The starting design was a minibinder of 78 residues directed at phosphopantetheine adenylyltransferase, an enzyme of coenzyme A biosynthesis. How it sat on this target was uncertain, since modelling gave it no reliable placement.

The target had the sequence: MIAIYPGSFDPITLGHLDIIERGSGLFEQIIVAVLCNPSKQPLFSVEKRLEQIRHCTQHLTNVTVDSFNGLTVDYAKQKQATVLLRGLRVLSDFEKELQMAHTNQTLWDGVETVFLATAKEYSFLSSSIVKEIAKFGGSVDHLVPPSILADICSSYPSP

The starting design had the sequence: DEDKPFPPKVIVLTATNVGDPDDDDGILFIFVRFPEKGPLSKREHKKIYAEDRPKLSPSQKPLYDVFFAIFLRFAESQ

A model of the two together, with the target as the first chain:
Amino acid sequence: MIAIYPGSFDPITLGHLDIIERGSGLFEQIIVAVLCNPSKQPLFSVEKRLEQIRHCTQHLTNVTVDSFNGLTVDYAKQKQATVLLRGLRVLSDFEKELQMAHTNQTLWDGVETVFLATAKEYSFLSSSIVKEIAKFGGSVDHLVPPSILADICSSYPSP
Amino acid sequence: DEDKPFPPKVIVLTATNVGDPDDDDGILFIFVRFPEKGPLSKREHKKIYAEDRPKLSPSQKPLYDVFFAIFLRFAESQ
Repeated sequence: MIAIYPGSFDPITLGHLDIIERGSGLFEQIIVAVLCNPSKQPLFSVEKRLEQIRHCTQHLTNVTVDSFNGLTVDYAKQKQATVLLRGLRVLSDFEKELQMAHTNQTLWDGVETVFLATAKEYSFLSSSIVKEIAKFGGSVDHLVPPSILADICSSYPSP
Repeated sequence: DEDKPFPPKVIVLTATNVGDPDDDDGILFIFVRFPEKGPLSKREHKKIYAEDRPKLSPSQKPLYDVFFAIFLRFAESQ
């Protein structure tokens, strides 16, 4: 089975990487798919996010990184990927995730959604929390892959 | 009615643990798909839940209980 792991990844966090690493053992292939225009003001360009993700996943031979526009289910159909992989955190709105999963299957009944609960230490971790901590001068080195830490620090210079 | 099938487009929720269930560092898989053989009843959904739950780790069980309760409410609203 080929899985699509869609998201903004702005930036990629250790929670995302945990799901990618665990998912790489469960699926034949994972496409980490950066959605173009998922937010109004991204921290990093799409090209930069692709570079960041590729760098921290290059040890995984069955993981590829791509970007897409439009509906995730249409991209999955184009890639012949029958699995939409989603991280599920304690902070996630599961009812909204169920509605999205139901909608996607209505659009293409060949797709299924698989939720992976993140590891306990990452249950509160999101890209938004990483950005907020970094914005106020807090350390994020325990929250993101080491390879992107310099990119984050450059984006939020000290006052 | 527990035995009345839900509408045809109601999804099925199944769950499994990947990892040692005695070791609370595994990952909870929750599968969401259309049923293969037509719509399930509330009783049949609860049977799947009861079969899946014992396979989960101690910290996953209360999370799955909440997710399943939300799922039943969602399914009943369809």

All structures and changes in binding described here were predicted by computation, and none was measured. Each design made one or more swaps in the best design so far, and swaps always refer to binder residues.

When the binder carried F34P, its predicted affinity for the target rose. The complex now had a definite arrangement, with P34, in a loop, resting against the target's Q105. Proline restricts the backbone and may have steadied the loop, although the uncertain starting placement left no old contacts to compare. The swap was kept.

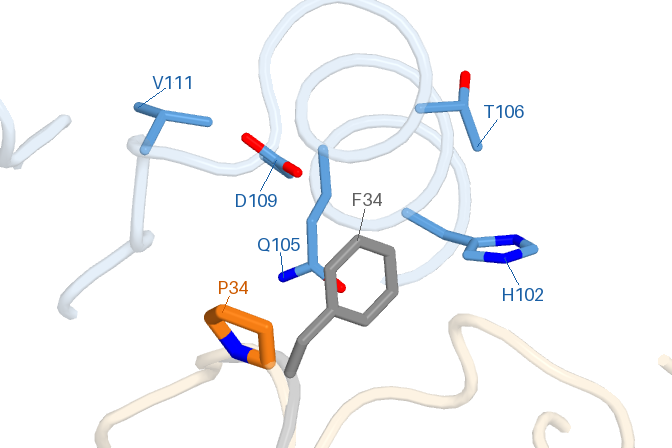
F34P is shown near target residues H102, Q105 and T106, with the old side chain gray, the new one orange and the target's residues blue. Throughout, dashed lines are the polar contacts of just the one model drawn; some don't hold up in repeat predictions, and the text doesn't count them.

The C-terminal swap Q78H left computed binding about as it was. The glutamine had only grazed the target's Q99 and H102, and the histidine made no lasting contact, so there was apparently little to lose at this end of the chain. Q78 stayed.

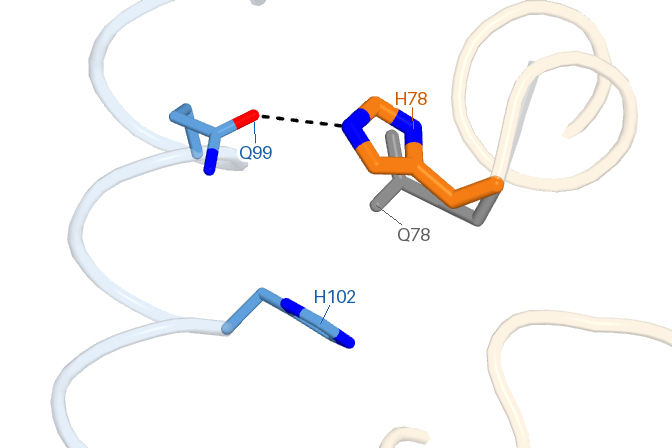
Q78H is shown beside target residues Q99 and H102.

Under V32P/F74Y, predicted binding was far worse, and the binder could no longer be placed reliably. V32, in its second strand, had lain against the target's A101 and F115 and shared a backbone hydrogen bond with T113. F74, in its second helix, had covered the target's L98, Q99 and H102. Proline lacks the amide hydrogen used in strand pairing, and tyrosine adds a hydroxyl that is costly to bury. Either could have done harm, and neither was kept.

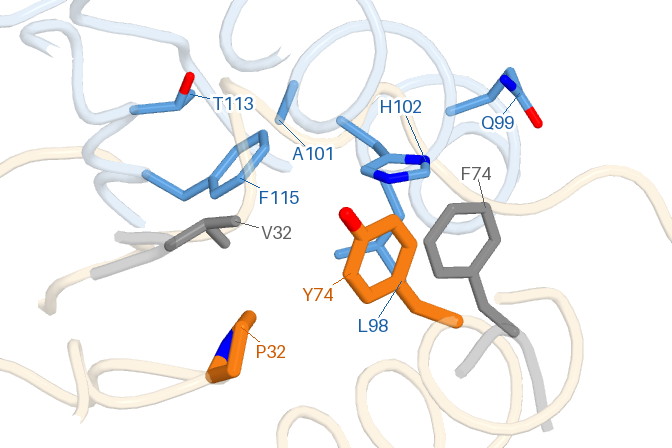
V32P/F74Y is laid onto the earlier design's pose, with target residues L98, Q99, A101, H102, T113 and F115.

Once V18S/F74L was made, the binder was expected to grip far more loosely than the best design so far. Its placement again became uncertain. Serine put a polar group in the first strand where valine had lightly met the target's L26, while leucine removed the ring lying on the target's L98, Q99 and H102. This design alone could not separate the two effects, and it was set aside.

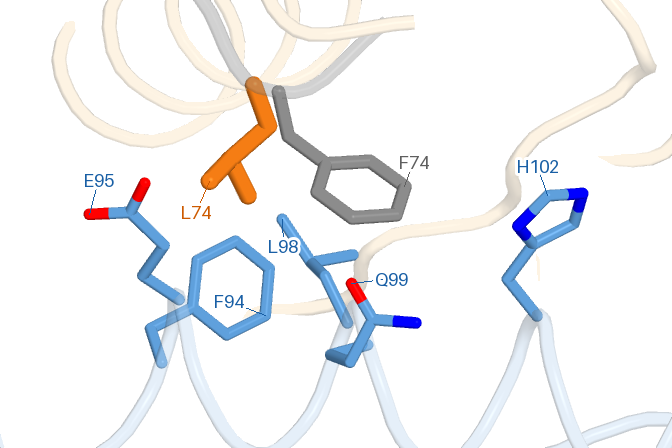
F74L is laid onto the earlier design's pose, with target residues F94, E95, L98, Q99 and H102.

Following F29I, the binder was predicted to bind more tightly. Both side chains reached from the second strand to the target's L26 and L116, so the contacts did not explain the gain. Isoleucine favors extended backbones and may also have fitted the two leucines more comfortably than a flat ring. It joined P34 in the best design so far.

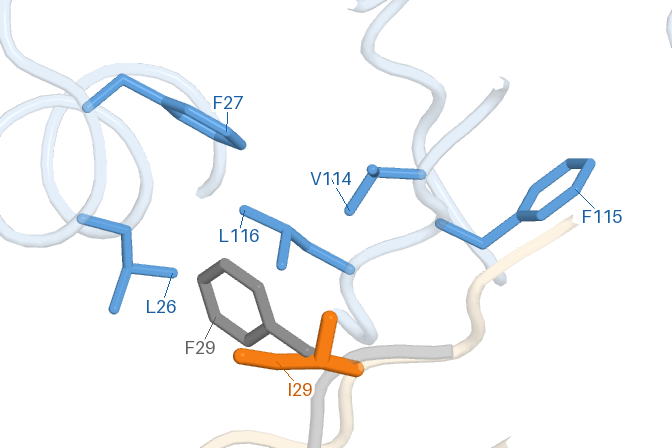
F29I is shown among target residues L26, F27, V114, F115 and L116.

With L28I in the binder, modelled affinity fell. L28, in the second strand, had both rested on the target's A117 and made a backbone hydrogen bond with it. Isoleucine merely brushed the target's F115, L116 and A117, and a salt bridge from binder D24 to target K120 disappeared. As the two side chains are isomers, the cause was probably shape, with the branch now on the β carbon, next to the backbone. L28 was retained.

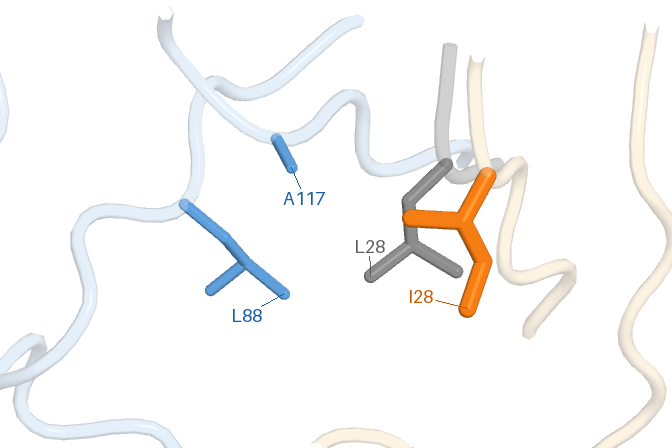
L28I is shown with target residues L88 and A117.

A conservative loop swap, K9R, made no clear difference to predicted binding. Lysine had leaned on the target's H102 and formed a backbone hydrogen bond to it, whereas arginine found no steady partner. The salt bridge between binder D24 and target K120 was lost here too, which suggested that neither interaction was essential. The swap was not adopted.

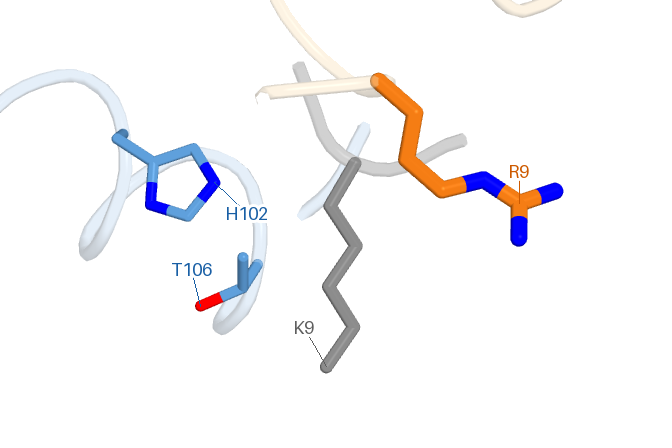
K9R is shown beside target residues H102 and T106.

Under I30P, computed binding was far worse. I30, in the second strand, had touched the target's L88 and F115 and paired with the backbone of F115, but the proline variant had no dependable position on the target. Proline cannot donate a backbone hydrogen bond and distorts strands, so it most likely broke the pairing between the proteins. I30 stayed.

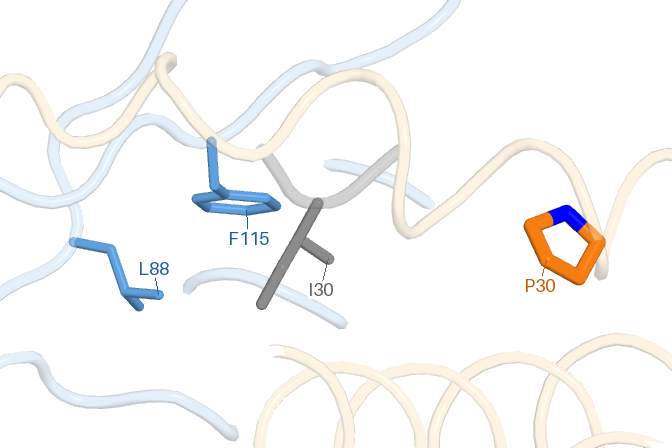
I30P is laid onto the earlier design's pose, with target residues L88 and F115.

Once I11T/I70V was made, the predicted grip was about as tight as that of the best design so far. In the loop, T11 preserved isoleucine's contact with the target's H102 and gained a backbone hydrogen bond to it, while binder K9 lost its own. In the second helix, the smaller V70 still reached the target's F94 and E95. One bond seemed to have been traded for another, and the pair was not carried forward.

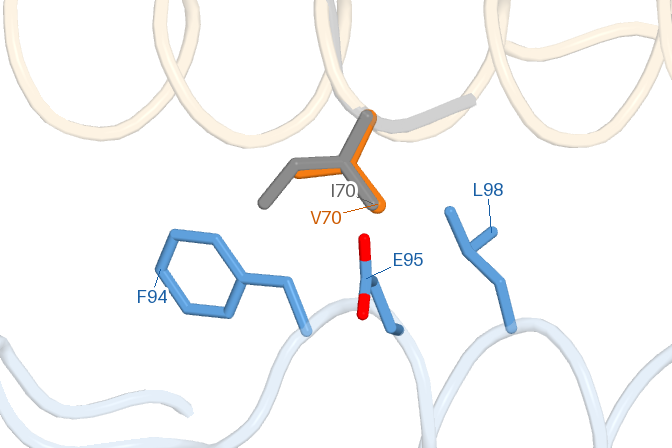
I70V is shown with target residues F94, E95 and L98.

Following L28T, the binder was expected to bind less tightly. Threonine gave up leucine's backbone hydrogen bond and close contact with the target's A117, only skimming F115, L116 and A117. Binder D24 again lost its salt bridge to target K120. Polar threonine thus behaved like nonpolar isoleucine, which pointed to their shared β branch. The swap was dropped.

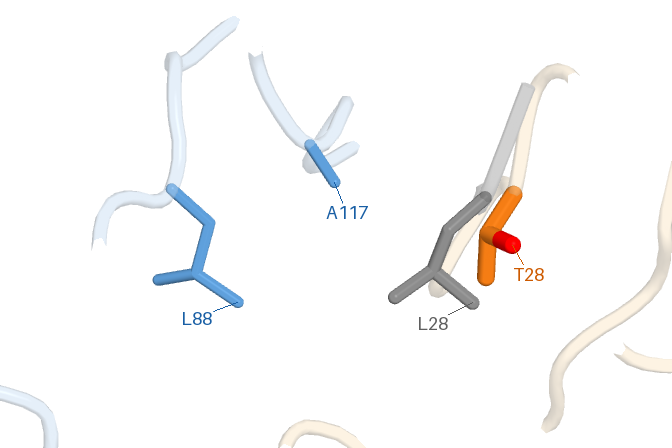
L28T is shown with target residues L88 and A117.

When the binder carried F74L alone, its predicted affinity held steady. The ring had lain on the target's Q99 and H102, and leucine settled on E95 and L98 instead. Binder P8 and V10 picked up contacts with the target's H102 and Q105, respectively, while binder K9 lost its backbone hydrogen bond to H102. This tolerance implicated V18S in the earlier large loss, although that design had also lacked F29I. F74 remained.

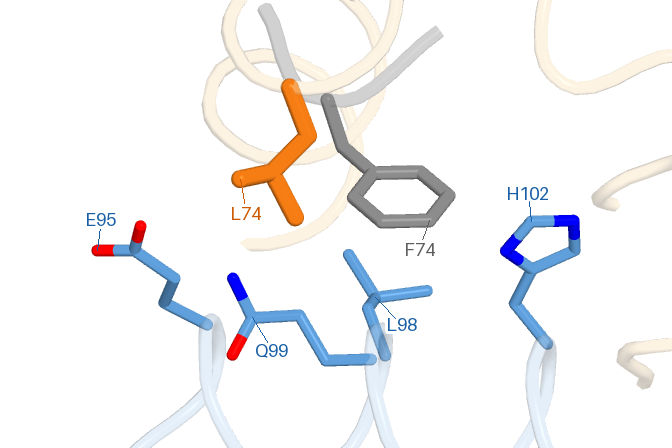
F74L is shown among target residues E95, L98, Q99 and H102.

A charged swap in the second helix, V66E, strengthened modelled binding. Neither valine nor glutamate touched the target consistently, so the contacts offered no explanation. Glutamate is better suited to a helix than valine and may have stabilized the binder's own fold. This became the best design so far.

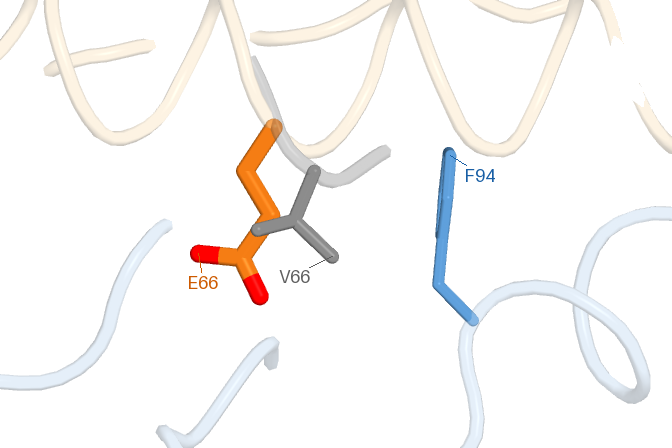
V66E is shown with target residue F94.

Under L28V, predicted binding was worse. Leucine's close contact with the target's A117 gave way to glancing ones with F115, L116 and A117. New contacts from binder V32 to target L98, and from binder E66 and F67 to target L91, did not make up the difference. Valine repeated the pattern of isoleucine and threonine, adding weight to the inference that β branching did not suit this position. L28 was retained.

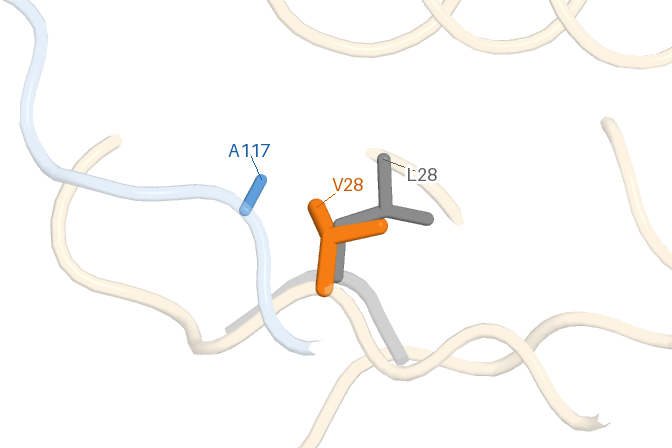
L28V is shown beside target residue A117.

Once F31R/F74W was made, the computed grip about matched that of the best design so far. In the second strand, R31 exchanged phenylalanine's contact with the target's V114 for a salt bridge with E112, but binder R33 lost its bridge to that same glutamate. W74 still covered the target's L98, Q99 and H102, adding a contact with E95 and a hydrogen bond to Q99. Binder E66, F67 and I70 also reached the target's L91. The added contacts brought no evident net benefit, and the pair was set aside.

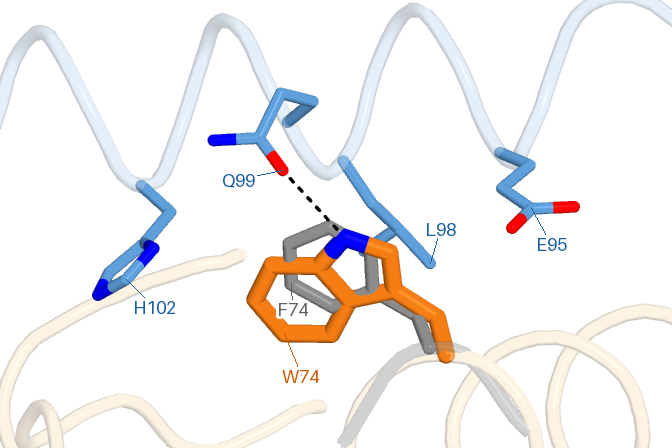
F74W is shown among target residues E95, L98, Q99 and H102.

Following I11P/F31R, the binder was predicted to bind more tightly. R31 again left the target's V114 for a salt bridge with E112. Where I11 had rested on the target's H102, P11 only grazed H102 and Q105, but nearby binder K9 gained a backbone hydrogen bond to target Q105 and a contact with T106. Binder I30 reached target F94, while binder L28 lost its packing against target A117. Proline may have reshaped the loop usefully, though neither swap was tested alone. Both were carried forward.

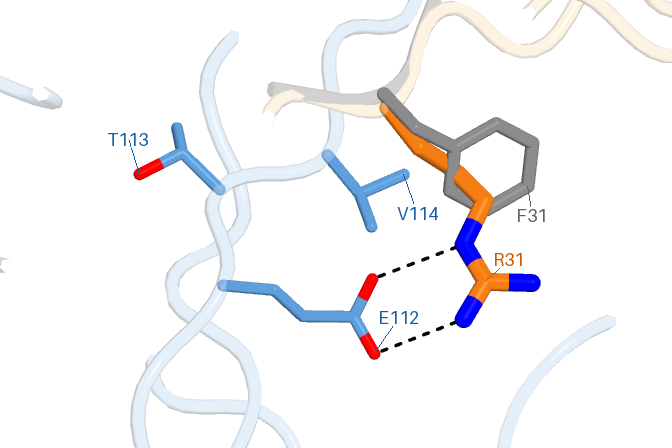
F31R is shown with target residues E112, T113 and V114.

With P11L/F67L in the binder, expected affinity rose. L11 replaced proline's light touch with firm contact on the target's H102 and Q105 and a backbone hydrogen bond to H102. In the second helix, L67 met the same nonpolar target residues as phenylalanine had: L88, L91 and F94. Binder K9 lost its backbone hydrogen bonds to target H102 and Q105, and binder I30 withdrew from target F94. A better seated loop, an easier fit of the helix, or both could have accounted for the gain. Both leucines were kept.

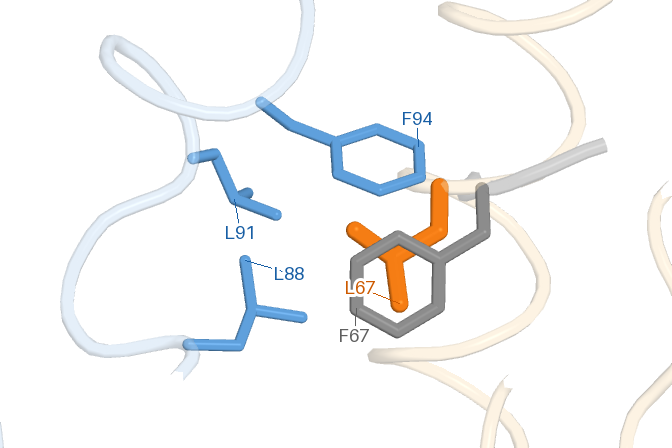
F67L is shown among target residues L88, L91 and F94.

An exchange of isomers in the second strand, I27L, left predicted binding essentially unchanged. Leucine kept isoleucine's contact with the target's R22 and extended to L26 and L116. Binder V32 also met target A101, and binder L63 met target L91. The position appeared to accept either shape, with no reward for touching more residues. I27 stayed.

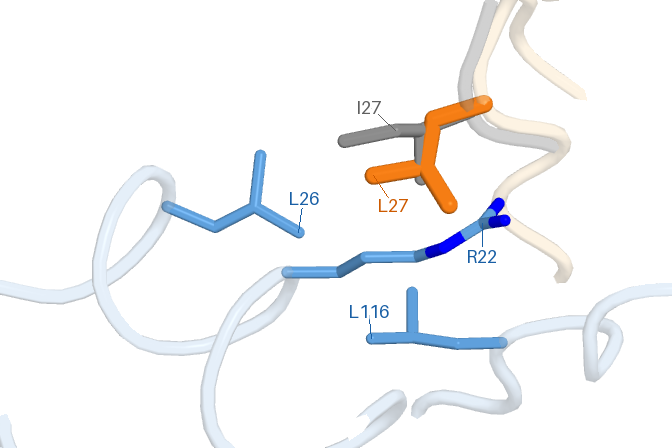
I27L is shown with target residues R22, L26 and L116.

Under R31N, modelled binding was largely unaffected. In the best design so far, R31 by now only skimmed the target's E112, T113 and V114. Asparagine formed a hydrogen bond to the target's E112, and binder L63 gained a contact with target L91. A positive charge therefore seemed dispensable here, but the neutral amide offered no advantage, and R31 remained.

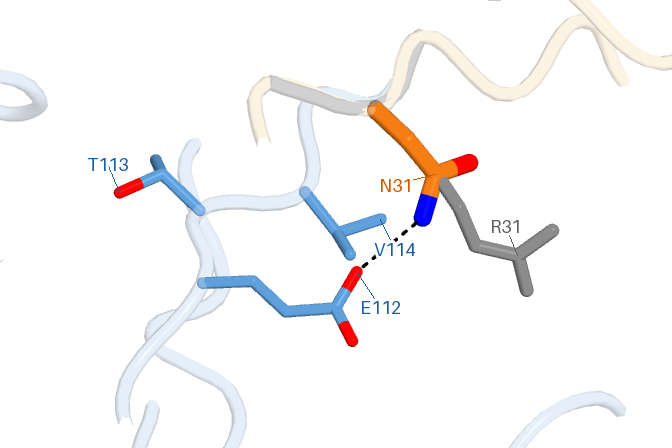
R31N is shown with target residues E112, T113 and V114.

Once L11F was made, the binder was predicted to grip more loosely than the best design so far. Phenylalanine still lay against the target's H102 and Q105, but the backbone hydrogen bond to H102 was gone, and binder F74 lost its contact with that histidine. New contacts from binder K9 to target H102 and binder L63 to target L91 did not compensate, nor did a salt bridge from binder R33 to target E112. The larger ring may have crowded the space around the histidine. L11 was retained.

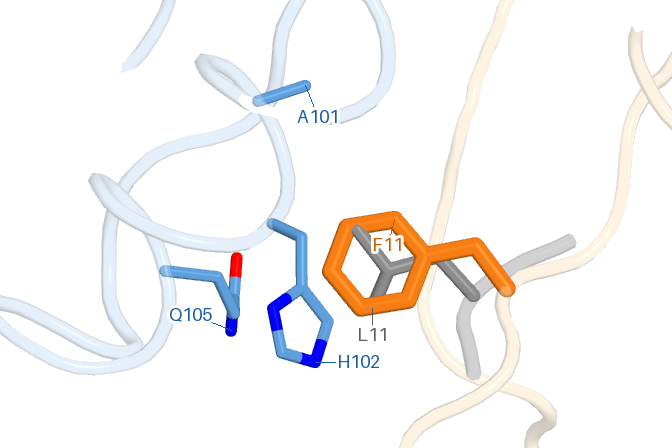
L11F is shown beside target residues A101, H102 and Q105.

The best design overall was the one produced by P11L/F67L, which differed from the start by I11L/F29I/F31R/P34 in place of F34/V66E/F67L. Its predicted binding was far better than that of the starting design, and its interface was modelled with confidence.

Its sequence was: DEDKPFPPKVLVLTATNVGDPDDDDGILIIRVRPPEKGPLSKREHKKIYAEDRPKLSPSQKPLYDELFAIFLRFAESQ

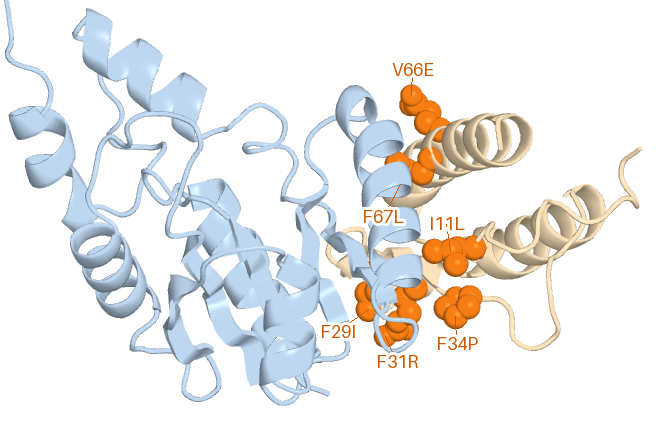
The whole final complex is shown with the target pale blue, the binder pale orange and the side chains that differ from the start as orange spheres.

Taken together, the predictions favored a binder that paired a strand with the target's backbone and surrounded it with mostly nonpolar side chains. Binder I30 and V32 supplied the hydrogen bonds to target F115 and T113. Beside them, binder I29 served better than an aromatic ring against target L26 and L116, binder V18 also met L26, and either isoleucine or leucine at binder position 27 suited target R22. In the second helix, binder L67, I70, F71 and F74 covered the target's helical surface from L91 to H102, with leucine also tolerated at position 74 and glutamate preferred to valine at 66. In the loops, the favored design had leucine at 11 against target H102 and Q105, and proline at 34 against Q105. Binder position 31, near target E112, accepted arginine or asparagine.

The predictions argued against proline within the pairing strand, β-branched replacements for binder L28, phenylalanine at binder position 11 and, less directly, serine at 18. They favored intact backbone pairing and side chains of suitable shape over simply adding contacts.